# Side-chain changes in a minibinder against a SnoaL-like protein

The starting design was a 64-residue minibinder that rested its first and third helices against a SnoaL-like domain-containing protein from Actinomycetes. All structures and effects on binding described here came from computational prediction, not from experiment.

Target sequence: MPDATAAAVHEHVRAFNARDLDALMRGFTEDAVWITGTTTVRGHAALTELFAGAMAELLPTLTVQSLLAGTDRAACQLVETLTVAGEQRICSIAGFYELRDGRIASAKIYREGSADV

Starting design: SIIDIFLDIIRNYVPLTKRQWRKLKKVLKPYEGKSGIKIMKAIKKFLYKVFVLGEDLDSDDDDE

Computed backbone of the complex, before any changes:
Amino acid sequence: MPDATAAAVHEHVRAFNARDLDALMRGFTEDAVWITGTTTVRGHAALTELFAGAMAELLPTLTVQSLLAGTDRAACQLVETLTVAGEQRICSIAGFYELRDGRIASAKIYREGSADV
Amino acid sequence: SIIDIFLDIIRNYVPLTKRQWRKLKKVLKPYEGKSGIKIMKAIKKFLYKVFVLGEDLDSDDDDE
């Protein structure tokens, strides 16, 4: 259902911004994969370590700019903000998600390198 | 690896030189298999040294 697919992506972003690792991980299937560049992280244990680190230290914040949701797939345009050495840095992100049973089974993430802001 | 993903993330936000990337990778090598939090703390410390303290080719670089 497109509404449930959109809700899963929004919940992922909400949990990330709240630094709520338990809620974030409940949004993934047990065999979920996270793909960025040529690197794949698979399974809850590895994803837990990935997101624990990603949410630490640099004050990351995700903002949904646009979201297209089908029955079990979504494409999302996001802006991510980090704080590096006291300065905010901004990156545009495209995420392509596949869902299974209302949870993210795979995510392919592209980062633009810079945002025109 | 998780280290590789974190480096890919950081690359999109900071302009490190090729030498600085090699040094960062060397600093992170003992952290293979460590928690993501420990790895990210090490990355933040490295970025602080480069961008706040100016430790790079200009401050301490005979070959780094």

On binder helix 1, I2 and F6 lay against a target helix around L50, while I5 reached the target's T36, T39, V41 and L50. Farther along, I9 and N12 met target R111, and Y13 sat against the strands bearing target E80 and C91. Binder helix 3 followed the target from E49 to L58, using G36, I37, M40, K41 and K44. Each mutant was made from, and compared with, the best design so far, called the incumbent.

## 1. I5→A

Taken on its own, I5→A appeared to favor binding in the prediction. The isoleucine on helix 1 had packed against target T36, T39, V41 and L50, whereas alanine reached only T39. Binder I2 exchanged target E49 for A46, binder I10 gained target L58, and binder F6 lost target A54. A smaller side chain may have let the helix settle more comfortably. This mutant became the incumbent.

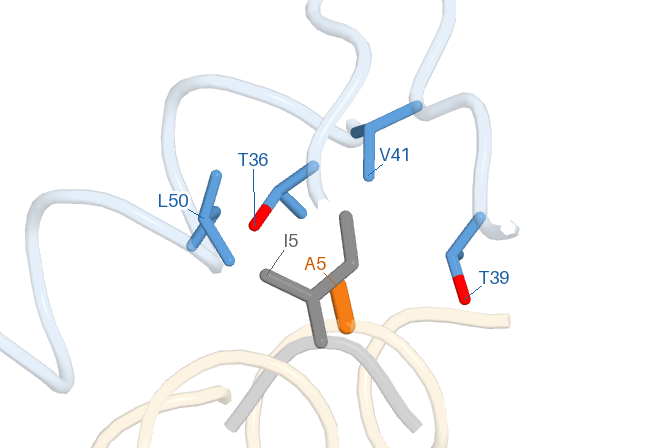
The I5→A change beside target T36, T39, V41 and L50, with the old side chain in gray, the new one in orange and target residues in blue. In every panel, a dashed line is a polar contact in that particular model; the text counts only contacts that most of the models share.

## 2. Y13→F

Here the change was Y13→F, and it lowered predicted affinity. Phenylalanine kept the packing against target E80, L82, R89, I90 and C91, along with the backbone hydrogen bond to R89. Lacking a hydroxyl, however, it could not hydrogen-bond to E80, which probably contributed to the loss. Other contacts also lapsed, including that of binder I2 with target L50. Tyrosine was retained.

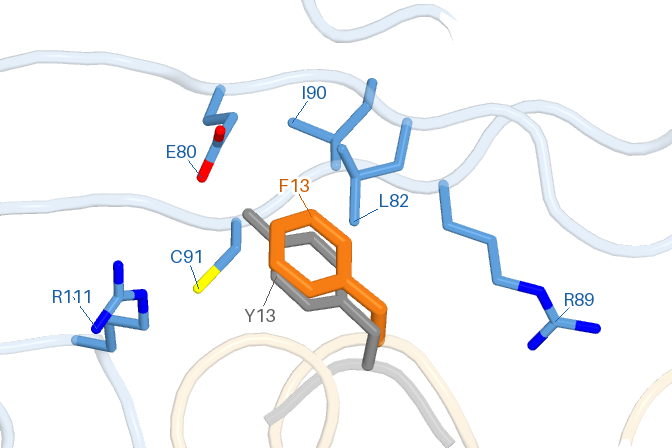
Y13→F among target E80, L82, R89, I90, C91 and R111.

## 3. V52→T

Introducing V52→T was predicted to leave binding intact. This valine on helix 3 only grazed target A85, and the similarly shaped but polar threonine made no lasting contact. There was apparently little to lose, and the incumbent stood.

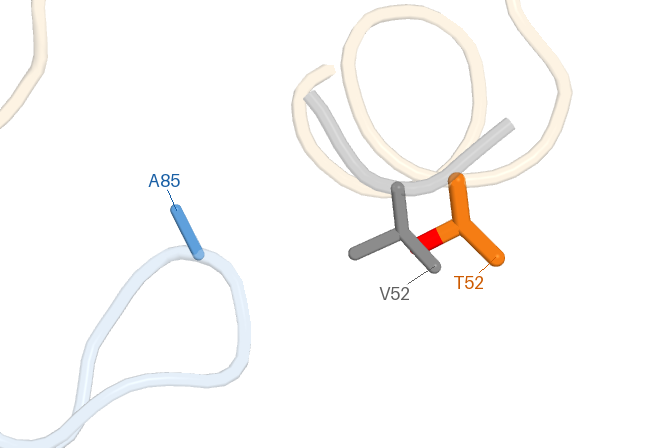
V52→T near target A85.

## 4. N12→S

N12→S rendered the binder more potent at binding the target, as modelled. Both asparagine and serine lay against target R111 from helix 1, so the contacts did not explain the improvement. Serine was carried forward together with A5.

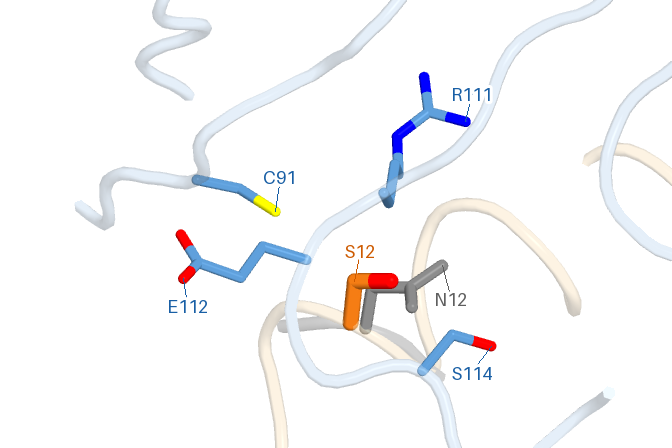
N12→S with target C91, R111, E112 and S114.

## 5. S1→I

By itself, S1→I appeared to disfavor binding in the model. The binder's N-terminal serine brushed target T39, and isoleucine made only glancing contact with T39 and T40. A hydrophobic group left largely unburied may have been a liability, although the contacts gave no clear cause. The incumbent kept S1.

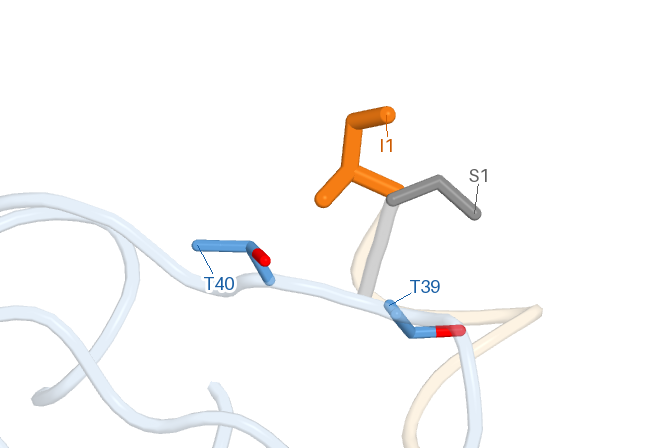
S1→I beside target T39 and T40.

## 6. I9→D

The effect of I9→D on this binder was a sharp fall in computed affinity. Isoleucine had packed against target R111 from helix 1; with aspartate, the binder could no longer be placed reliably on the target. An acid near an arginine might suggest a salt bridge, but arginine also offers a nonpolar stretch for packing, and taking a carboxylate out of water is costly. That cost plausibly dominated, and I9 stayed.

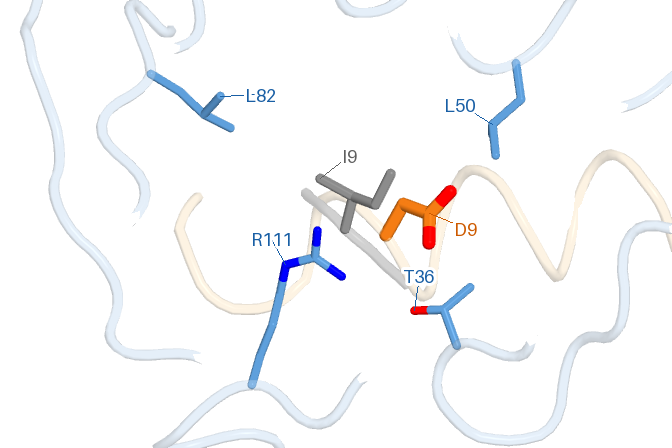
I9→D, with the mutant laid onto the earlier design's pose, near target T36, L50, L82 and R111.

## 7. I10→L

Introducing I10→L was predicted to raise binding. Isoleucine on helix 1 had lightly touched target L58 and V84, and leucine touched L82 and V84 just as lightly. The gains lay elsewhere: binder I9 now packed against target T36, and binder K41 formed a salt bridge with target E57. The benefit may therefore have come from a small adjustment in how the helices sat. L10 joined A5 and S12 in the incumbent.

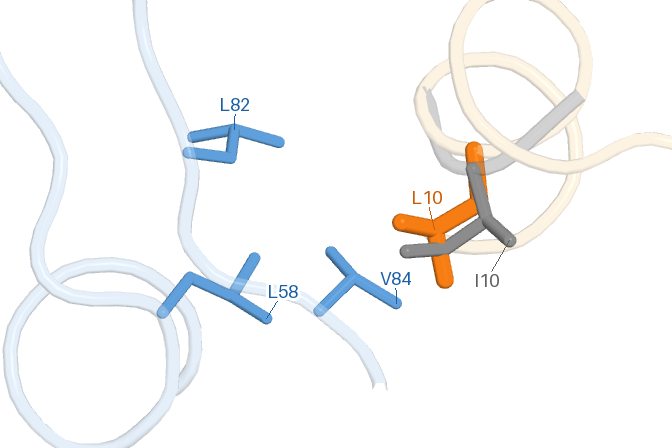
I10→L with target L58, L82 and V84.

## 8. A5→R

A5→R made the binder far less potent in predicted binding. Alanine had fitted against target T39, but the arginine mutant had no trustworthy bound arrangement. A long, charged side chain probably could not be accommodated where helix 1 ran so close to the target. Alanine remained.

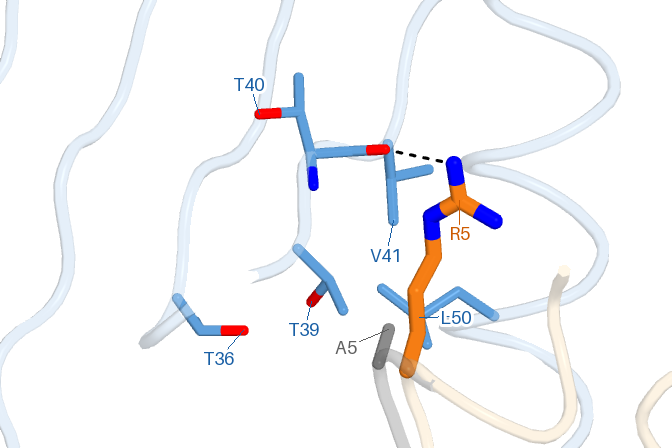
A5→R among target T36, T39, T40, V41 and L50.

## 9. F51→L

Taken alone, F51→L appeared neutral for computed binding. Leucine on helix 3 packed against target A85 as phenylalanine had, and binder V52 also settled against that alanine. Such a small nonpolar contact seemed not to require an aromatic ring. The incumbent kept F51.

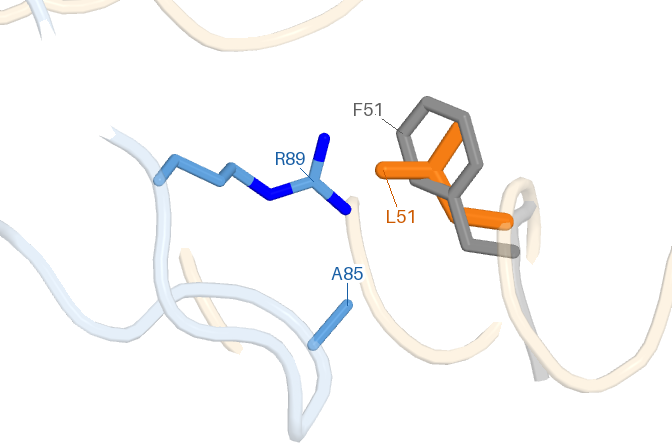
F51→L beside target A85 and R89.

## 10. A5→I

A5→I, which restored the starting residue, lowered predicted affinity. Isoleucine again reached target T36, V41 and L50 as well as T39, and binder F6, Y13 and K44 gained contacts. Yet binder D8 lost its hydrogen bonds to the backbone of target T38 and T39, and binder I2 left target A46. The added bulk may have propped the helix away from those partners, a reminder that more contact need not mean a better fit. A5 was kept.

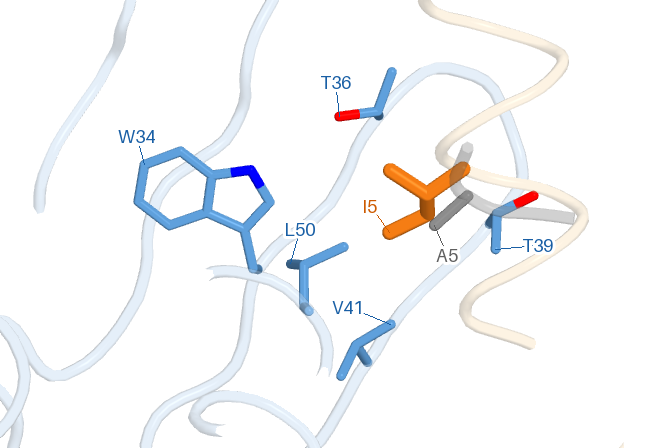
A5→I among target W34, T36, T39, V41 and L50.

## 11. E64→N

Introducing E64→N left the expected binding about where it was. Neither residue at the binder's C-terminus had any persistent contact with the target, which presumably explained why removing the charge mattered little. The incumbent was unchanged.

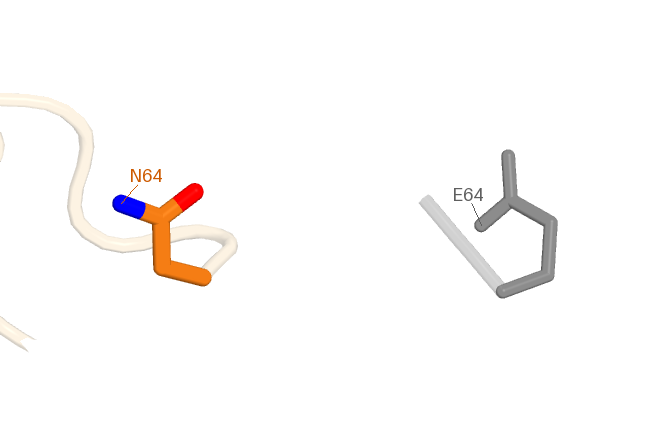
E64→N, with the old binder laid onto the new pose and no target residue close enough to draw.

## 12. D8→E

D8→E rendered the binder neither more nor less potent in modelled binding. Aspartate on helix 1 had touched target G37 and hydrogen-bonded to the backbone of T38 and T39 and to the T39 side chain. The longer glutamate kept only the G37 contact, while binder A5 and I9 parted from target T39 and T36, respectively. The contacts did not explain this tolerance, which cautioned against treating those hydrogen bonds as essential. D8 stayed.

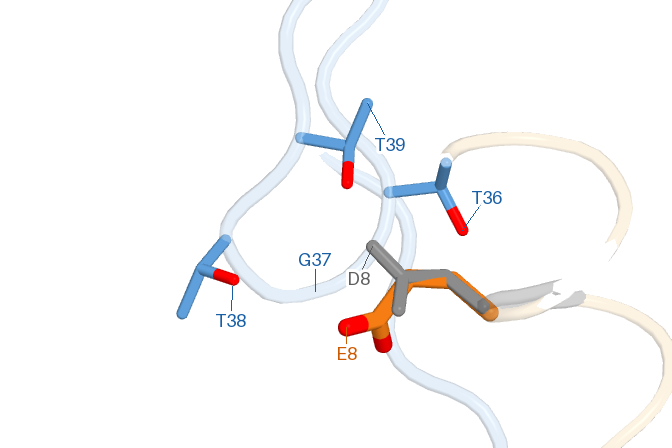
D8→E beside target T36, G37, T38 and T39.

## 13. F6→R

On its own, F6→R appeared to disfavor binding strongly in the prediction. The ring on helix 1 had covered target L50 and G53, where glycine leaves room for a flat side chain. Arginine merely skimmed L50 and A54. Binder D8 lost its hydrogen bonds to the target backbone and binder K41 its salt bridge, and new packing by binder K44, L47 and V52 did not compensate. Charge probably suited this nonpolar patch poorly, and F6 was retained.

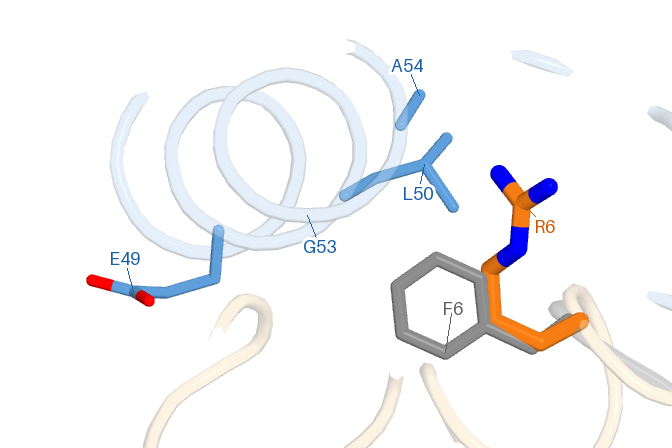
F6→R against target E49, L50, G53 and A54.

## 14. F6→T

The result of F6→T was lower computed affinity. Threonine scarcely reached target L50 and left G53 without the ring's contact. The penalty was milder than with arginine, suggesting that losing the ring was costly and that adding a long, charged group cost more. The incumbent stood.

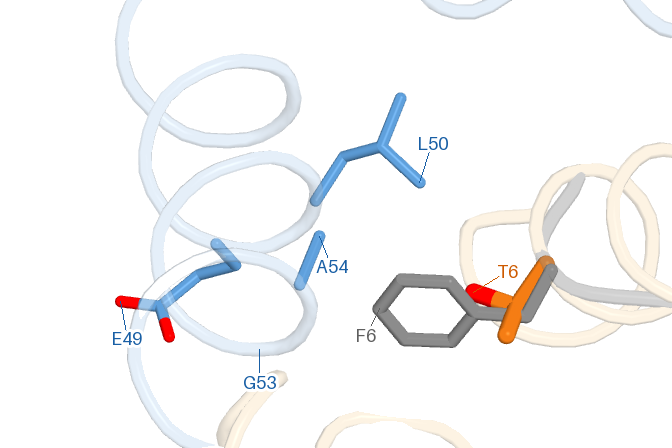
F6→T against target E49, L50, G53 and A54.

## 15. I37→L

Introducing I37→L was predicted to lower binding. Isoleucine on helix 3 had rested on target A52 and A56. Leucine lay against target E57 instead, and the salt bridge from binder K41 to that glutamate disappeared. Because the side chains are isomers, the position of the branch, rather than size, probably determined the fit. I37 was kept.

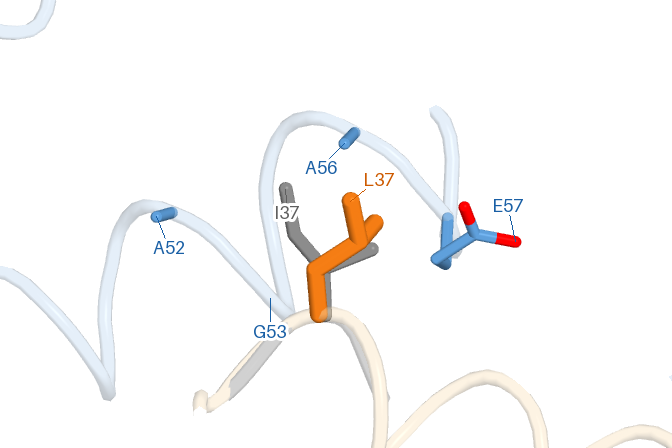
I37→L with target A52, G53, A56 and E57.

## 16. I2→A

I2→A left the binder less potent at binding, according to the model. Isoleucine had packed against target A46 and L50, whereas alanine held no stable contact. Binder K41 also lost its salt bridge with target E57. A methyl group was probably too short to anchor the start of helix 1, and the change was dropped.

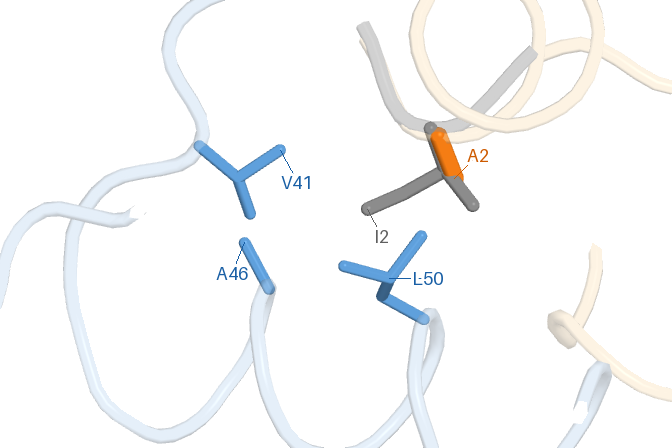
I2→A near target V41, A46 and L50.

## 17. I2→V

Considered alone, I2→V appeared neutral for predicted binding. Valine kept the contact with target A46 and touched E49 in place of L50. Together with the alanine result, this suggested that a branched hydrophobic residue sufficed, provided it reached the target helix. The incumbent retained I2.

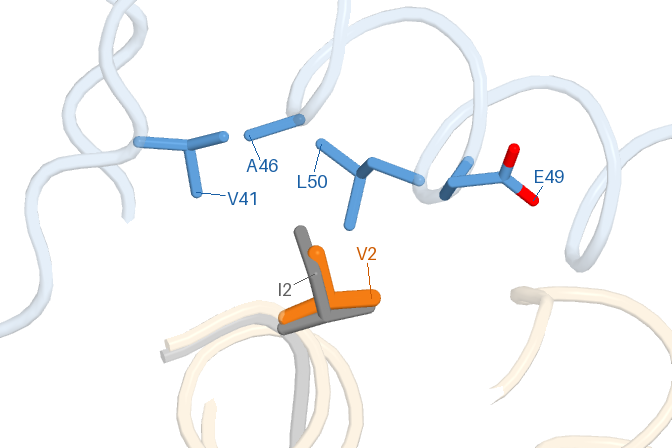
I2→V near target V41, A46, E49 and L50.

## 18. Y13→P

What Y13→P did to this binder was to lower its modelled affinity greatly. Proline touched only target C91, giving up the hydrogen bonds to E80 and R89 and the rest of the ring's packing. Binder I2, A5 and D8 also lost contacts. Proline lacks an amide hydrogen and restricts the backbone, so it may have distorted the end of helix 1 as well. Y13 stayed.

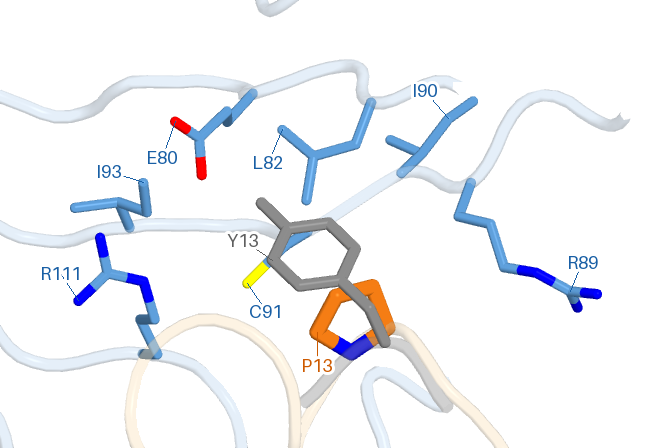
Y13→P among target E80, L82, R89, I90, C91, I93 and R111.

## 19. S12→Y

Introducing S12→Y was predicted to leave binding much the same. Tyrosine kept serine's contact with target R111 and extended to E112 and G113. The site seemed to have room for a ring without rewarding it, so small size alone was unlikely to explain serine's advantage over asparagine. S12 remained.

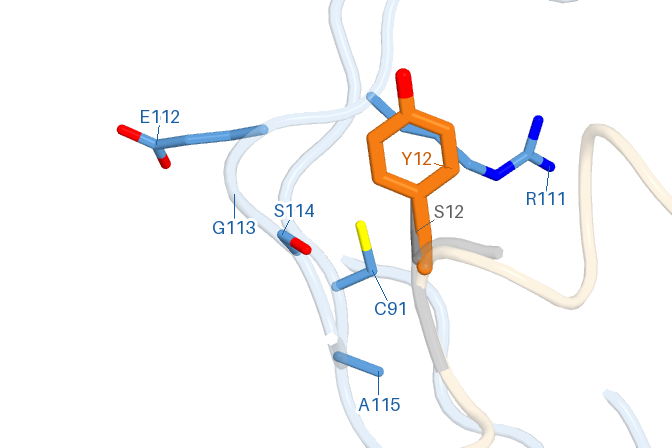
S12→Y with target C91, R111, E112, G113, S114 and A115.

## The final design and what the target wants

The best design overall was mutant 7, which combined I5→A, I10→L and N12→S. Its predicted binding was far better than that of the starting design, and its interface was modelled with confidence.

Final design: SIIDAFLDILRSYVPLTKRQWRKLKKVLKPYEGKSGIKIMKAIKKFLYKVFVLGEDLDSDDDDE

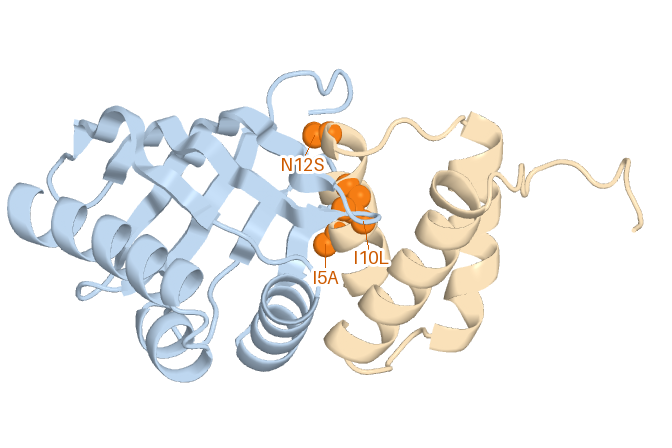
The whole final complex, with the target in pale blue, the binder in pale orange and the side chains that differ from the start as orange spheres.

The predictions favored a largely hydrophobic face on binder helix 1: isoleucine or valine at position 2 against target A46, phenylalanine at 6 over target L50 and G53, and isoleucine at 9 against target T36 and R111. They preferred tyrosine at 13, with its ring on the target strands and its hydroxyl bonded to target E80. Position 5 did best with a small alanine, position 10 with leucine, and position 12 with serine or tyrosine, while position 8 accepted either acidic residue.

On binder helix 3, the predictions favored isoleucine at 37 against target A52 and A56. Binder M40 packed nearby, and binder K41 and K44 formed salt bridges with target E57, although these positions were never varied. Binder positions 51, 52 and 64 tolerated the changes tried.

The changes to avoid most, by these predictions, were charged residues at binder positions 5, 6 and 9 and proline at 13. Smaller but clear penalties came with isoleucine at 1 or 5, alanine at 2, threonine at 6, phenylalanine at 13 and leucine at 37.